Q: The target is the type IV pilus assembly protein PilZ from Gammaproteobacteria: MSEFRKHGRKLVKCAVRLTHKEFGEIVTETRDISETGVFVSCADLVSFVAIGERIQAKLYADCDSVSETHLEVVRLSDEGVGLAFI

The starting antibody Fv is: VH: QVQLVQSGAEVKKPGASVKVSCETSGYTSTNHYISWVRQAPGHGLEWMGWIAPINGKTNYAQKLQGRVTMTTDTSTSTAYMELRSLRSDDTAVYYCARLDLDYNALDYWGQGTLVTVSS VL: DIQMTQSPSSVSASVGDRVTITCRASQGVFDYLAWFQHKPGKAPKLLIYAADKLQSGVPSRFSGSGSGTDFTLTISSLQPEDFATYYCQQQSGAQTTFGQGTRLEIK

Structure prediction before any mutation:
Amino acid sequence: MSEFRKHGRKLVKCAVRLTHKEFGEIVTETRDISETGVFVSCADLVSFVAIGERIQAKLYADCDSVSETHLEVVRLSDEGVGLAFI
Amino acid sequence: QVQLVQSGAEVKKPGASVKVSCETSGYTSTNHYISWVRQAPGHGLEWMGWIAPINGKTNYAQKLQGRVTMTTDTSTSTAYMELRSLRSDDTAVYYCARLDLDYNALDYWGQGTLVTVSS
Amino acid sequence: DIQMTQSPSSVSASVGDRVTITCRASQGVFDYLAWFQHKPGKAPKLLIYAADKLQSGVPSRFSGSGSGTDFTLTISSLQPEDFATYYCQQQSGAQTTFGQGTRLEIK
């Protein structure tokens, strides 16, 4: 089990807005959140980005607070994308 | 069954280029890259880079930046690695391997291609 | 760049022995750590992925553990076919790094 997936990870469904030059903006949802990153339920990103790329994200209100951050693509699966806080 | 089949051995002179092919079969998932790894005689494994066939994006090892180009031809399910300005220390066995993006692991490998660079 | 350092560089052991190989990353790689077996004339073979998951078709005498920076490959009862060079490999970001290898020799 991935350290990214394991410790401190909560199954939390939050709205998130992703911004990147290849796709503009995508609004989707997190599947889980941890101190080190988020997993988002948007497998379509695999056609637009590669591991190691940076994506700007805005997390919306039902995650305690709205925040903007930069994320790095660390995992691309059939079910979604793993994004690490930078 | 997943299979990666590489082109045959090559002998080159210093300053030349080599292009090694890697034909893939047995999978259709969009969440795999093709990585290239080489091993010079008496040395360990050295990562050269990867290519994402779905969108053509690449990432190369820093020491090879400017000398290497990786491409794919989706109509033939074939990945290519071209190494330019060859030197004698580029003599190695060159492997293609499939990078599984769910676990970031090289799960299937080609048989290897010996490239010999000699004057 | 993330450096991967394996220990020991070589080990000599007998059939039936327990063998432990370690891999240390210069910075955290989560569990994006794999172990490979490499024999002369053959392609490397994936043994362990995600630090502790056994690849299909690999004997259960192989196991992996660790996370972050410190990882271990264990062969619980060495068999004659296990002499090879073993590599760890990280892929925590865009770059891939292999350890320098550990050569396992049968006494």

Where do they meet?

A: The site spans PilZ's helical Val46 and Ser47, the loop from Val49 to Ile51, and the strand from Val74 to Ser77, flanked by Glu22, Glu53 and Asp78. Antibody residues are marked HC (heavy chain) or LC (light chain), numbered sequentially along each chain; unmarked residues are PilZ's. Every structure and outcome here is a prediction, untested by experiment.

Q: LC Phe30 grazes Glu3 and Thr36. Determine whether binding rises after LC F30A.

A: No, it is predicted to stay flat, so the start remains the working design. Alanine still brushes Glu3, though LC Phe30's neighbour LC Tyr32 loses contact with Val74. The ring probably contributes little.

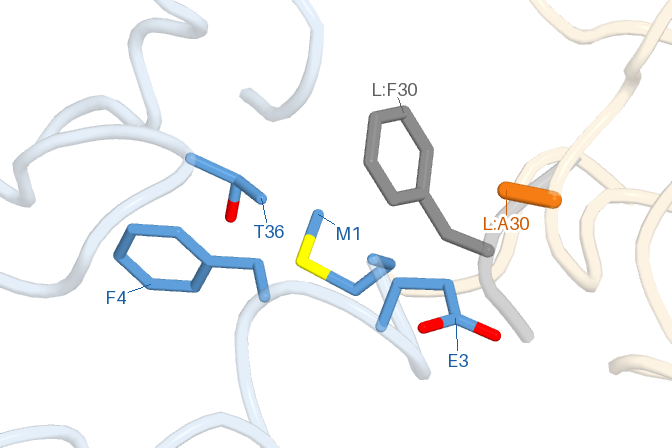
LC F30A near Glu3, Phe4 and Thr36, with the old side chain gray, the new one orange and target residues blue. In every panel, a dashed line is a polar contact in that particular model; some don't hold up in repeat predictions, and the text doesn't count them.

Q: HC Ser29 only brushes Asp78. I'm worried HC S29I might wreck binding. Should I be?

A: Yes, binding is predicted to worsen, and no reliable pose emerges. A branched hydrocarbon may suit this spot beside a carboxylate poorly.

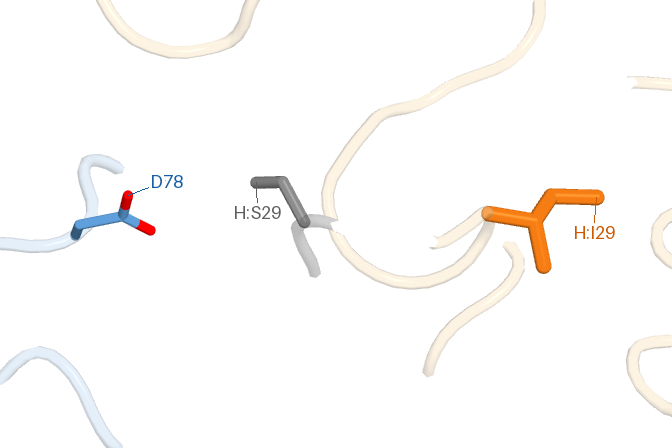
HC S29I near Asp78, overlaid on the working design's pose.

Q: HC Tyr33 rests on Ala50 and Ile51, hydrogen-bonding to the latter's backbone. HC Lys57 lies along Val49 and Ala50 and forms salt bridges with Glu22 and Glu53. Can I order HC S29G+Y33R+K57I without worrying about losing binding?

A: No, predicted binding drops sharply, with no dependable pose. Losing both the aromatic ring and the salt bridges is a plausible cause, but this trial cannot apportion blame.

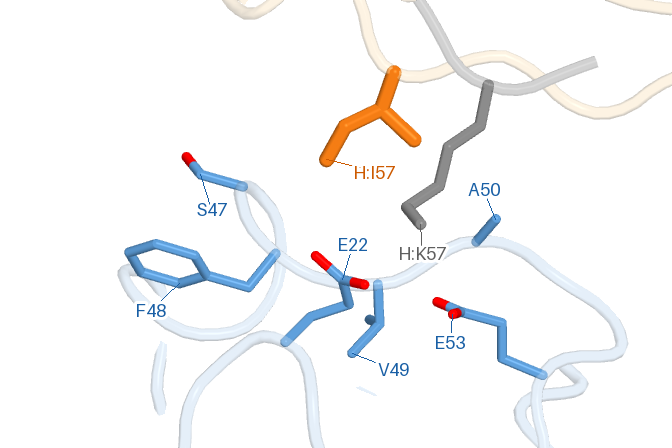
HC K57I with Glu22, Val49, Ala50 and Glu53.

Q: HC Asn31 skims Val46 and Leu76 through Asp78, while LC Lys53 has no lasting contact. What is HC N31D+K57R plus LC K53R likely to do to binding?

A: Likely diminish it greatly, leaving the pose uncertain. The new aspartate might repel Asp78, or arginine might not fit where HC Lys57 does.

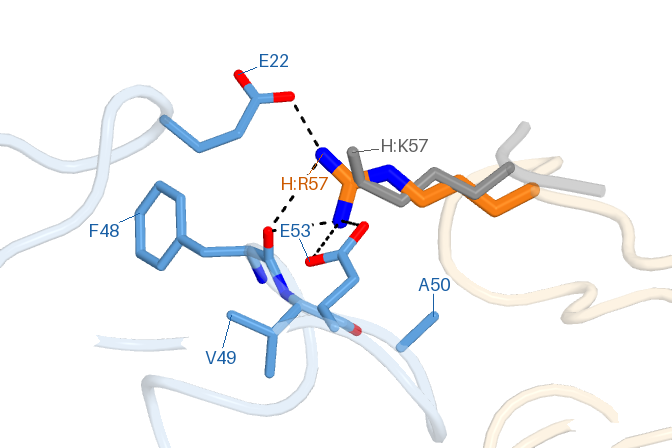
HC K57R with Glu22, Val49, Ala50 and Glu53.

Q: HC Leu101 nestles against Ile51 and Leu76, sharing a backbone hydrogen bond with Leu76. LC Tyr32 leans on Val74. Is HC K57R+L101I plus LC Y32D a stronger binder than the working design?

A: No, it is predicted to be far weaker, with no settled pose. Aspartate is a poor partner for nonpolar Val74, though either other replacement could also be responsible.

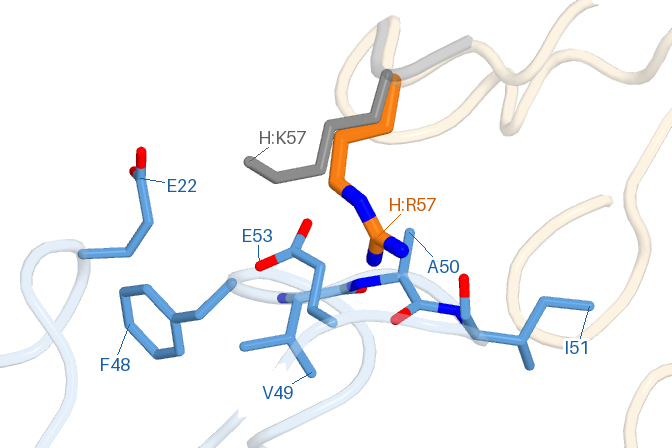
HC K57R near Glu22 and Glu53, overlaid on the working design's pose.

Q: LC Asp52 makes no steady contact. Does LC D52L weaken binding?

A: No, predicted binding is essentially unchanged. Leucine finds no partner either, which probably explains it. The start is still the working design.

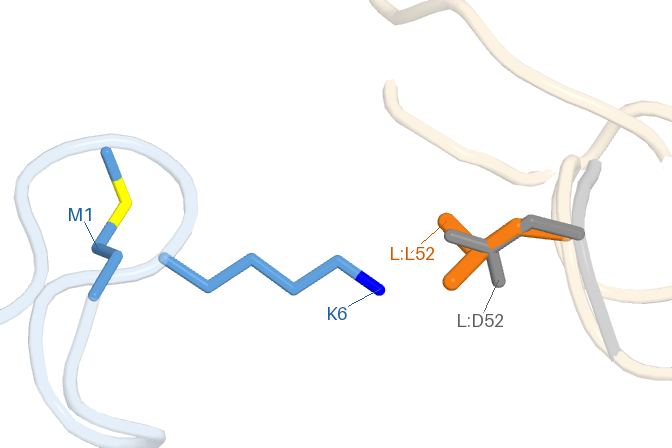
LC D52L with Met1 and Lys6.

Q: LC Gln91 just reaches Ile51. Determine whether binding rises after LC Q91N.

A: No, it falls steeply in the prediction, and the pose becomes unreliable. So faint a contact doesn't explain this; glutamine may help support the neighbouring antibody loops.

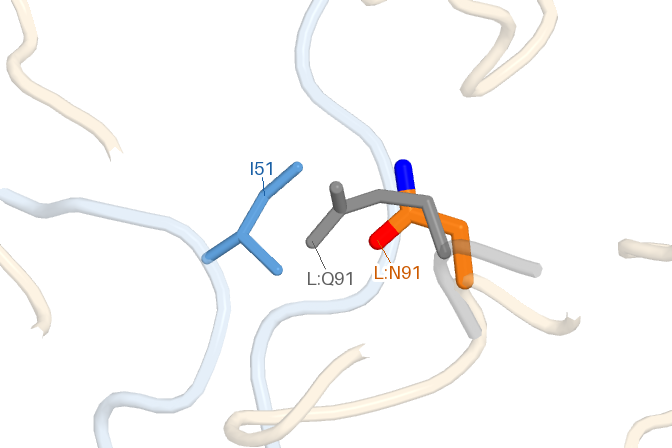
LC Q91N beside Ile51.

Q: LC Tyr32 sits against Val74. I'm worried LC Y32F might wreck binding. Should I be?

A: No, it is expected to enhance binding, and this becomes the working design. Phenylalanine keeps the same contact. Perhaps the hydroxyl sheds water beside this nonpolar residue without gaining a hydrogen bond in return.

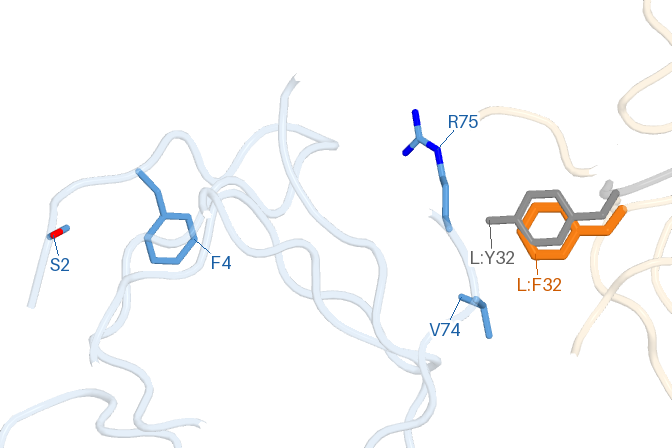
LC Y32F with Val74 and Arg75.

Q: HC Ile54 covers Val46 and Ser47, HC Lys57 bridges the glutamates, and HC Leu101 meets Ile51 and Leu76. Can I order HC I54M+K57R+L101F without worrying about losing binding?

A: No, binding likely drops a long way, and no convincing pose forms. Longer or bulkier side chains may crowd the interface. HC K57R recurs in these large losses, but never alone, so it remains only a suspect.

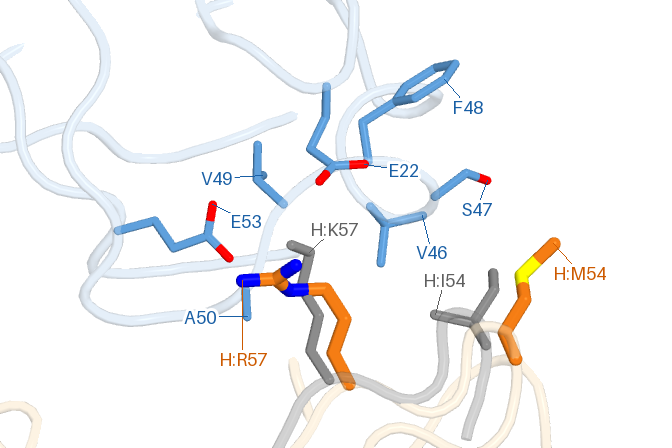
HC K57R+I54M near Val46, Ser47, Glu22 and Glu53, overlaid on the working design's pose.

Q: HC Leu101 touches Ile51 and Leu76. What is HC L101T likely to do to binding?

A: Likely enhance it, so it joins the working design. Threonine keeps both contacts and the backbone pairing, and adds a side-chain hydrogen bond to Leu76's backbone. HC Asn31 also gains one to Asp78, while HC Asp102 shifts its backbone bond from Arg75 to Leu76. A small side chain with a hydroxyl seems well suited to this strand edge.

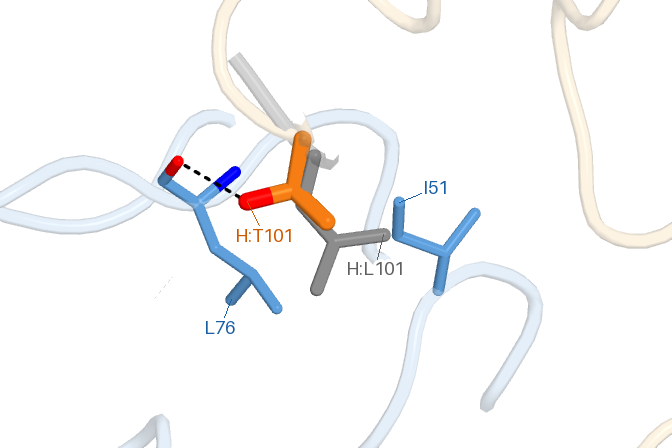
HC L101T with Ile51 and Leu76.

Q: HC Ser29 now has no stable contact. Is the HC S29K variant a stronger binder than the working design?

A: No, it is predicted to be equivalent and is not kept. Lysine forms a salt bridge with Asp78, but HC Asn31 loses its hydrogen bond there, so the two may cancel.

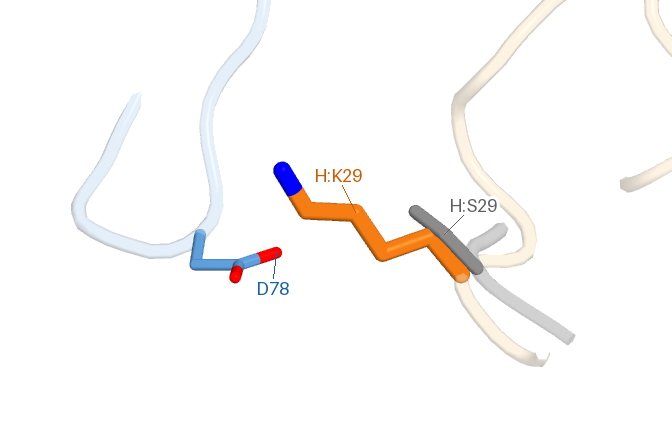
HC S29K beside Asp78.

Q: HC Asn31 touches Ser77 and hydrogen-bonds to Asp78, while HC Thr30 and HC Ala105 lack steady contacts. Does HC T30N+N31Y+A105Y weaken binding?

A: No, it is predicted to strengthen it, and all three enter the working design. HC Asn30 reaches Val46, and HC Tyr31 spreads across Val46, Leu76, Ser77 and Asp78. HC Tyr105 makes no lasting contact. Broader packing between helix and strand may outweigh the lost hydrogen bonds, including HC Asp102's to Leu76, but no single replacement can take the credit.

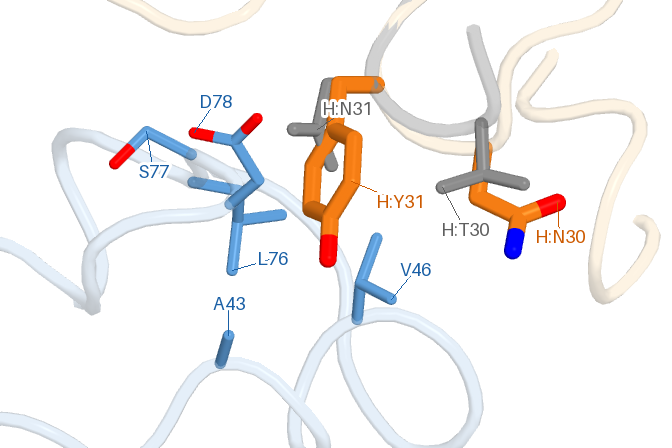
HC N31Y+T30N with Val46, Leu76, Ser77 and Asp78.

Q: HC Ile54 lies against Val46 and Ser47. Determine whether binding rises after HC I54V.

A: No, predicted binding stays level, so isoleucine stays. Valine touches the same residues, suggesting that the extra carbon is dispensable.

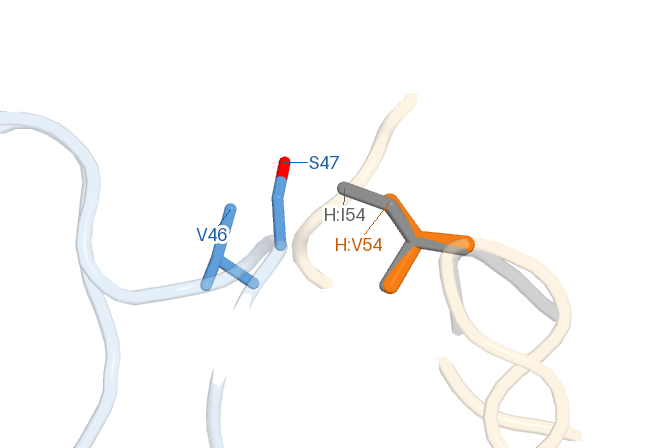
HC I54V with Val46 and Ser47.

Q: HC Tyr103 now rests on Arg75. I'm worried HC Y103H might wreck binding. Should I be?

A: No, it is predicted to leave binding about the same, and tyrosine is retained. Histidine also lies against Arg75, so either flat ring apparently serves.

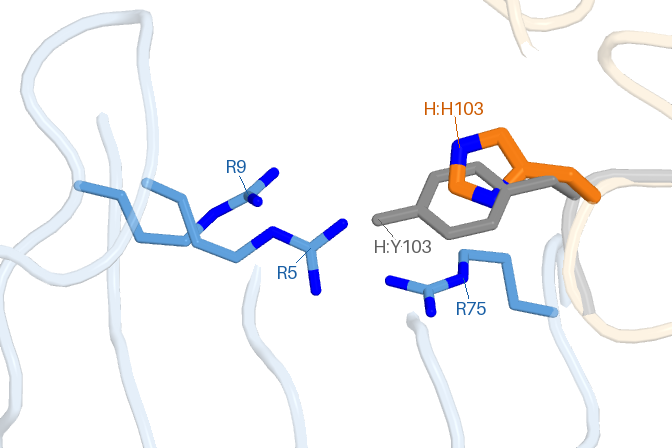
HC Y103H with Arg5, Arg9 and Arg75.

Q: HC Thr101 contacts Ile51 and hydrogen-bonds to Leu76 through both backbone and side chain. Can I order HC T101F without worrying about losing binding?

A: No, binding likely drops heavily. Phenylalanine touches Leu76 but loses those bonds and the Ile51 contact. HC Asn30, HC Tyr31 and HC Asp102 also lose contacts, suggesting that the ring pries the loop off the strand.

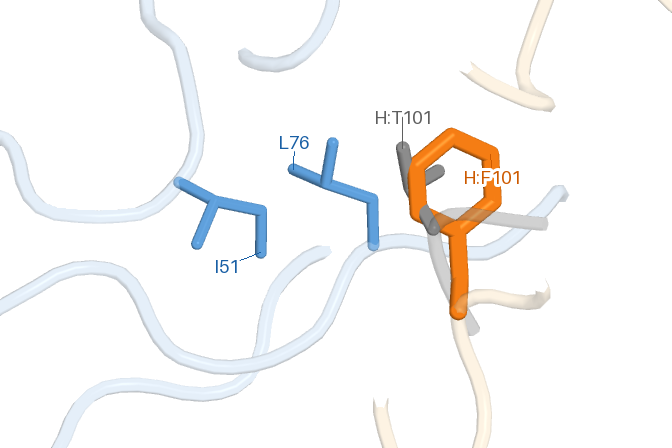
HC T101F with Ile51 and Leu76.

Q: LC Phe32 now touches Val74 and Arg75. What is LC F32Y likely to do to binding?

A: Likely diminish it, so phenylalanine stays. Tyrosine holds Val74 but loses Arg75, although HC Asp102 regains its backbone bond to Leu76. This agrees with the earlier trial in the opposite direction: the hydroxyl appears to be a liability.

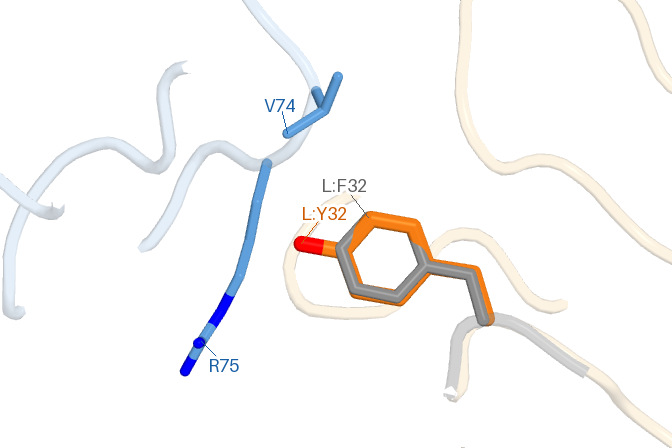
LC F32Y with Val74 and Arg75.

Q: Which design is best overall?

A: The one carrying HC T30N+N31Y+L101T+A105Y plus LC Y32F, predicted to bind far better than the start, with a well-defined interface: VH: QVQLVQSGAEVKKPGASVKVSCETSGYTSNYHYISWVRQAPGHGLEWMGWIAPINGKTNYAQKLQGRVTMTTDTSTSTAYMELRSLRSDDTAVYYCARLDTDYNYLDYWGQGTLVTVSS VL: DIQMTQSPSSVSASVGDRVTITCRASQGVFDFLAWFQHKPGKAPKLLIYAADKLQSGVPSRFSGSGSGTDFTLTISSLQPEDFATYYCQQQSGAQTTFGQGTRLEIK

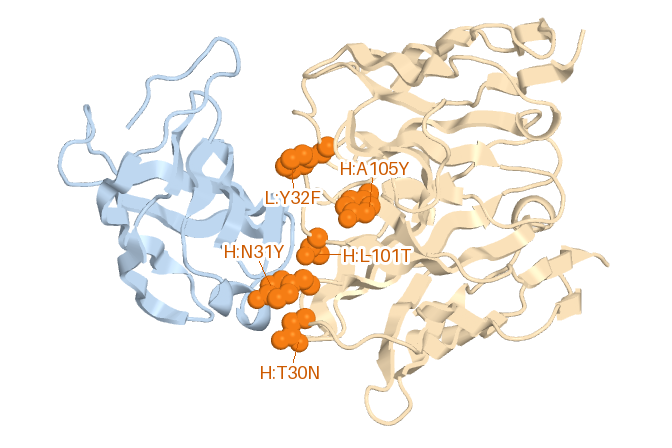
The final complex, with PilZ pale blue, the antibody pale orange and side chains that differ from the start as orange spheres.

Q: What does PilZ want from a binder?

A: Along the strand, the predictions favor a small hydrogen-bonding side chain, HC Thr101, at Leu76's backbone, and a ring without a hydroxyl, LC Phe32, against Val74 and Arg75. Alongside them, HC Asp102 forms a salt bridge with Arg75, HC Tyr103 or a histidine rests on it, and HC Asn104 bonds to Val74's backbone. Toward the helix, they favor HC Tyr31 with HC Asn30, judged only as a group with HC Tyr105, and isoleucine or valine at HC 54.

The best model also keeps aromatic HC Tyr33 and HC Trp50 on Ala50 and Ile51, HC Asn55 bonded to the backbone of Val46 and Val49, and HC Lys57 paired with Glu53, though none is tested alone.

The predictions argue against phenylalanine at HC 101, isoleucine at HC 29 and shortening LC Gln91, and for caution in replacing HC Lys57. Replacements at LC 30 and LC 52, or an added salt bridge to Asp78, bring no predicted gain.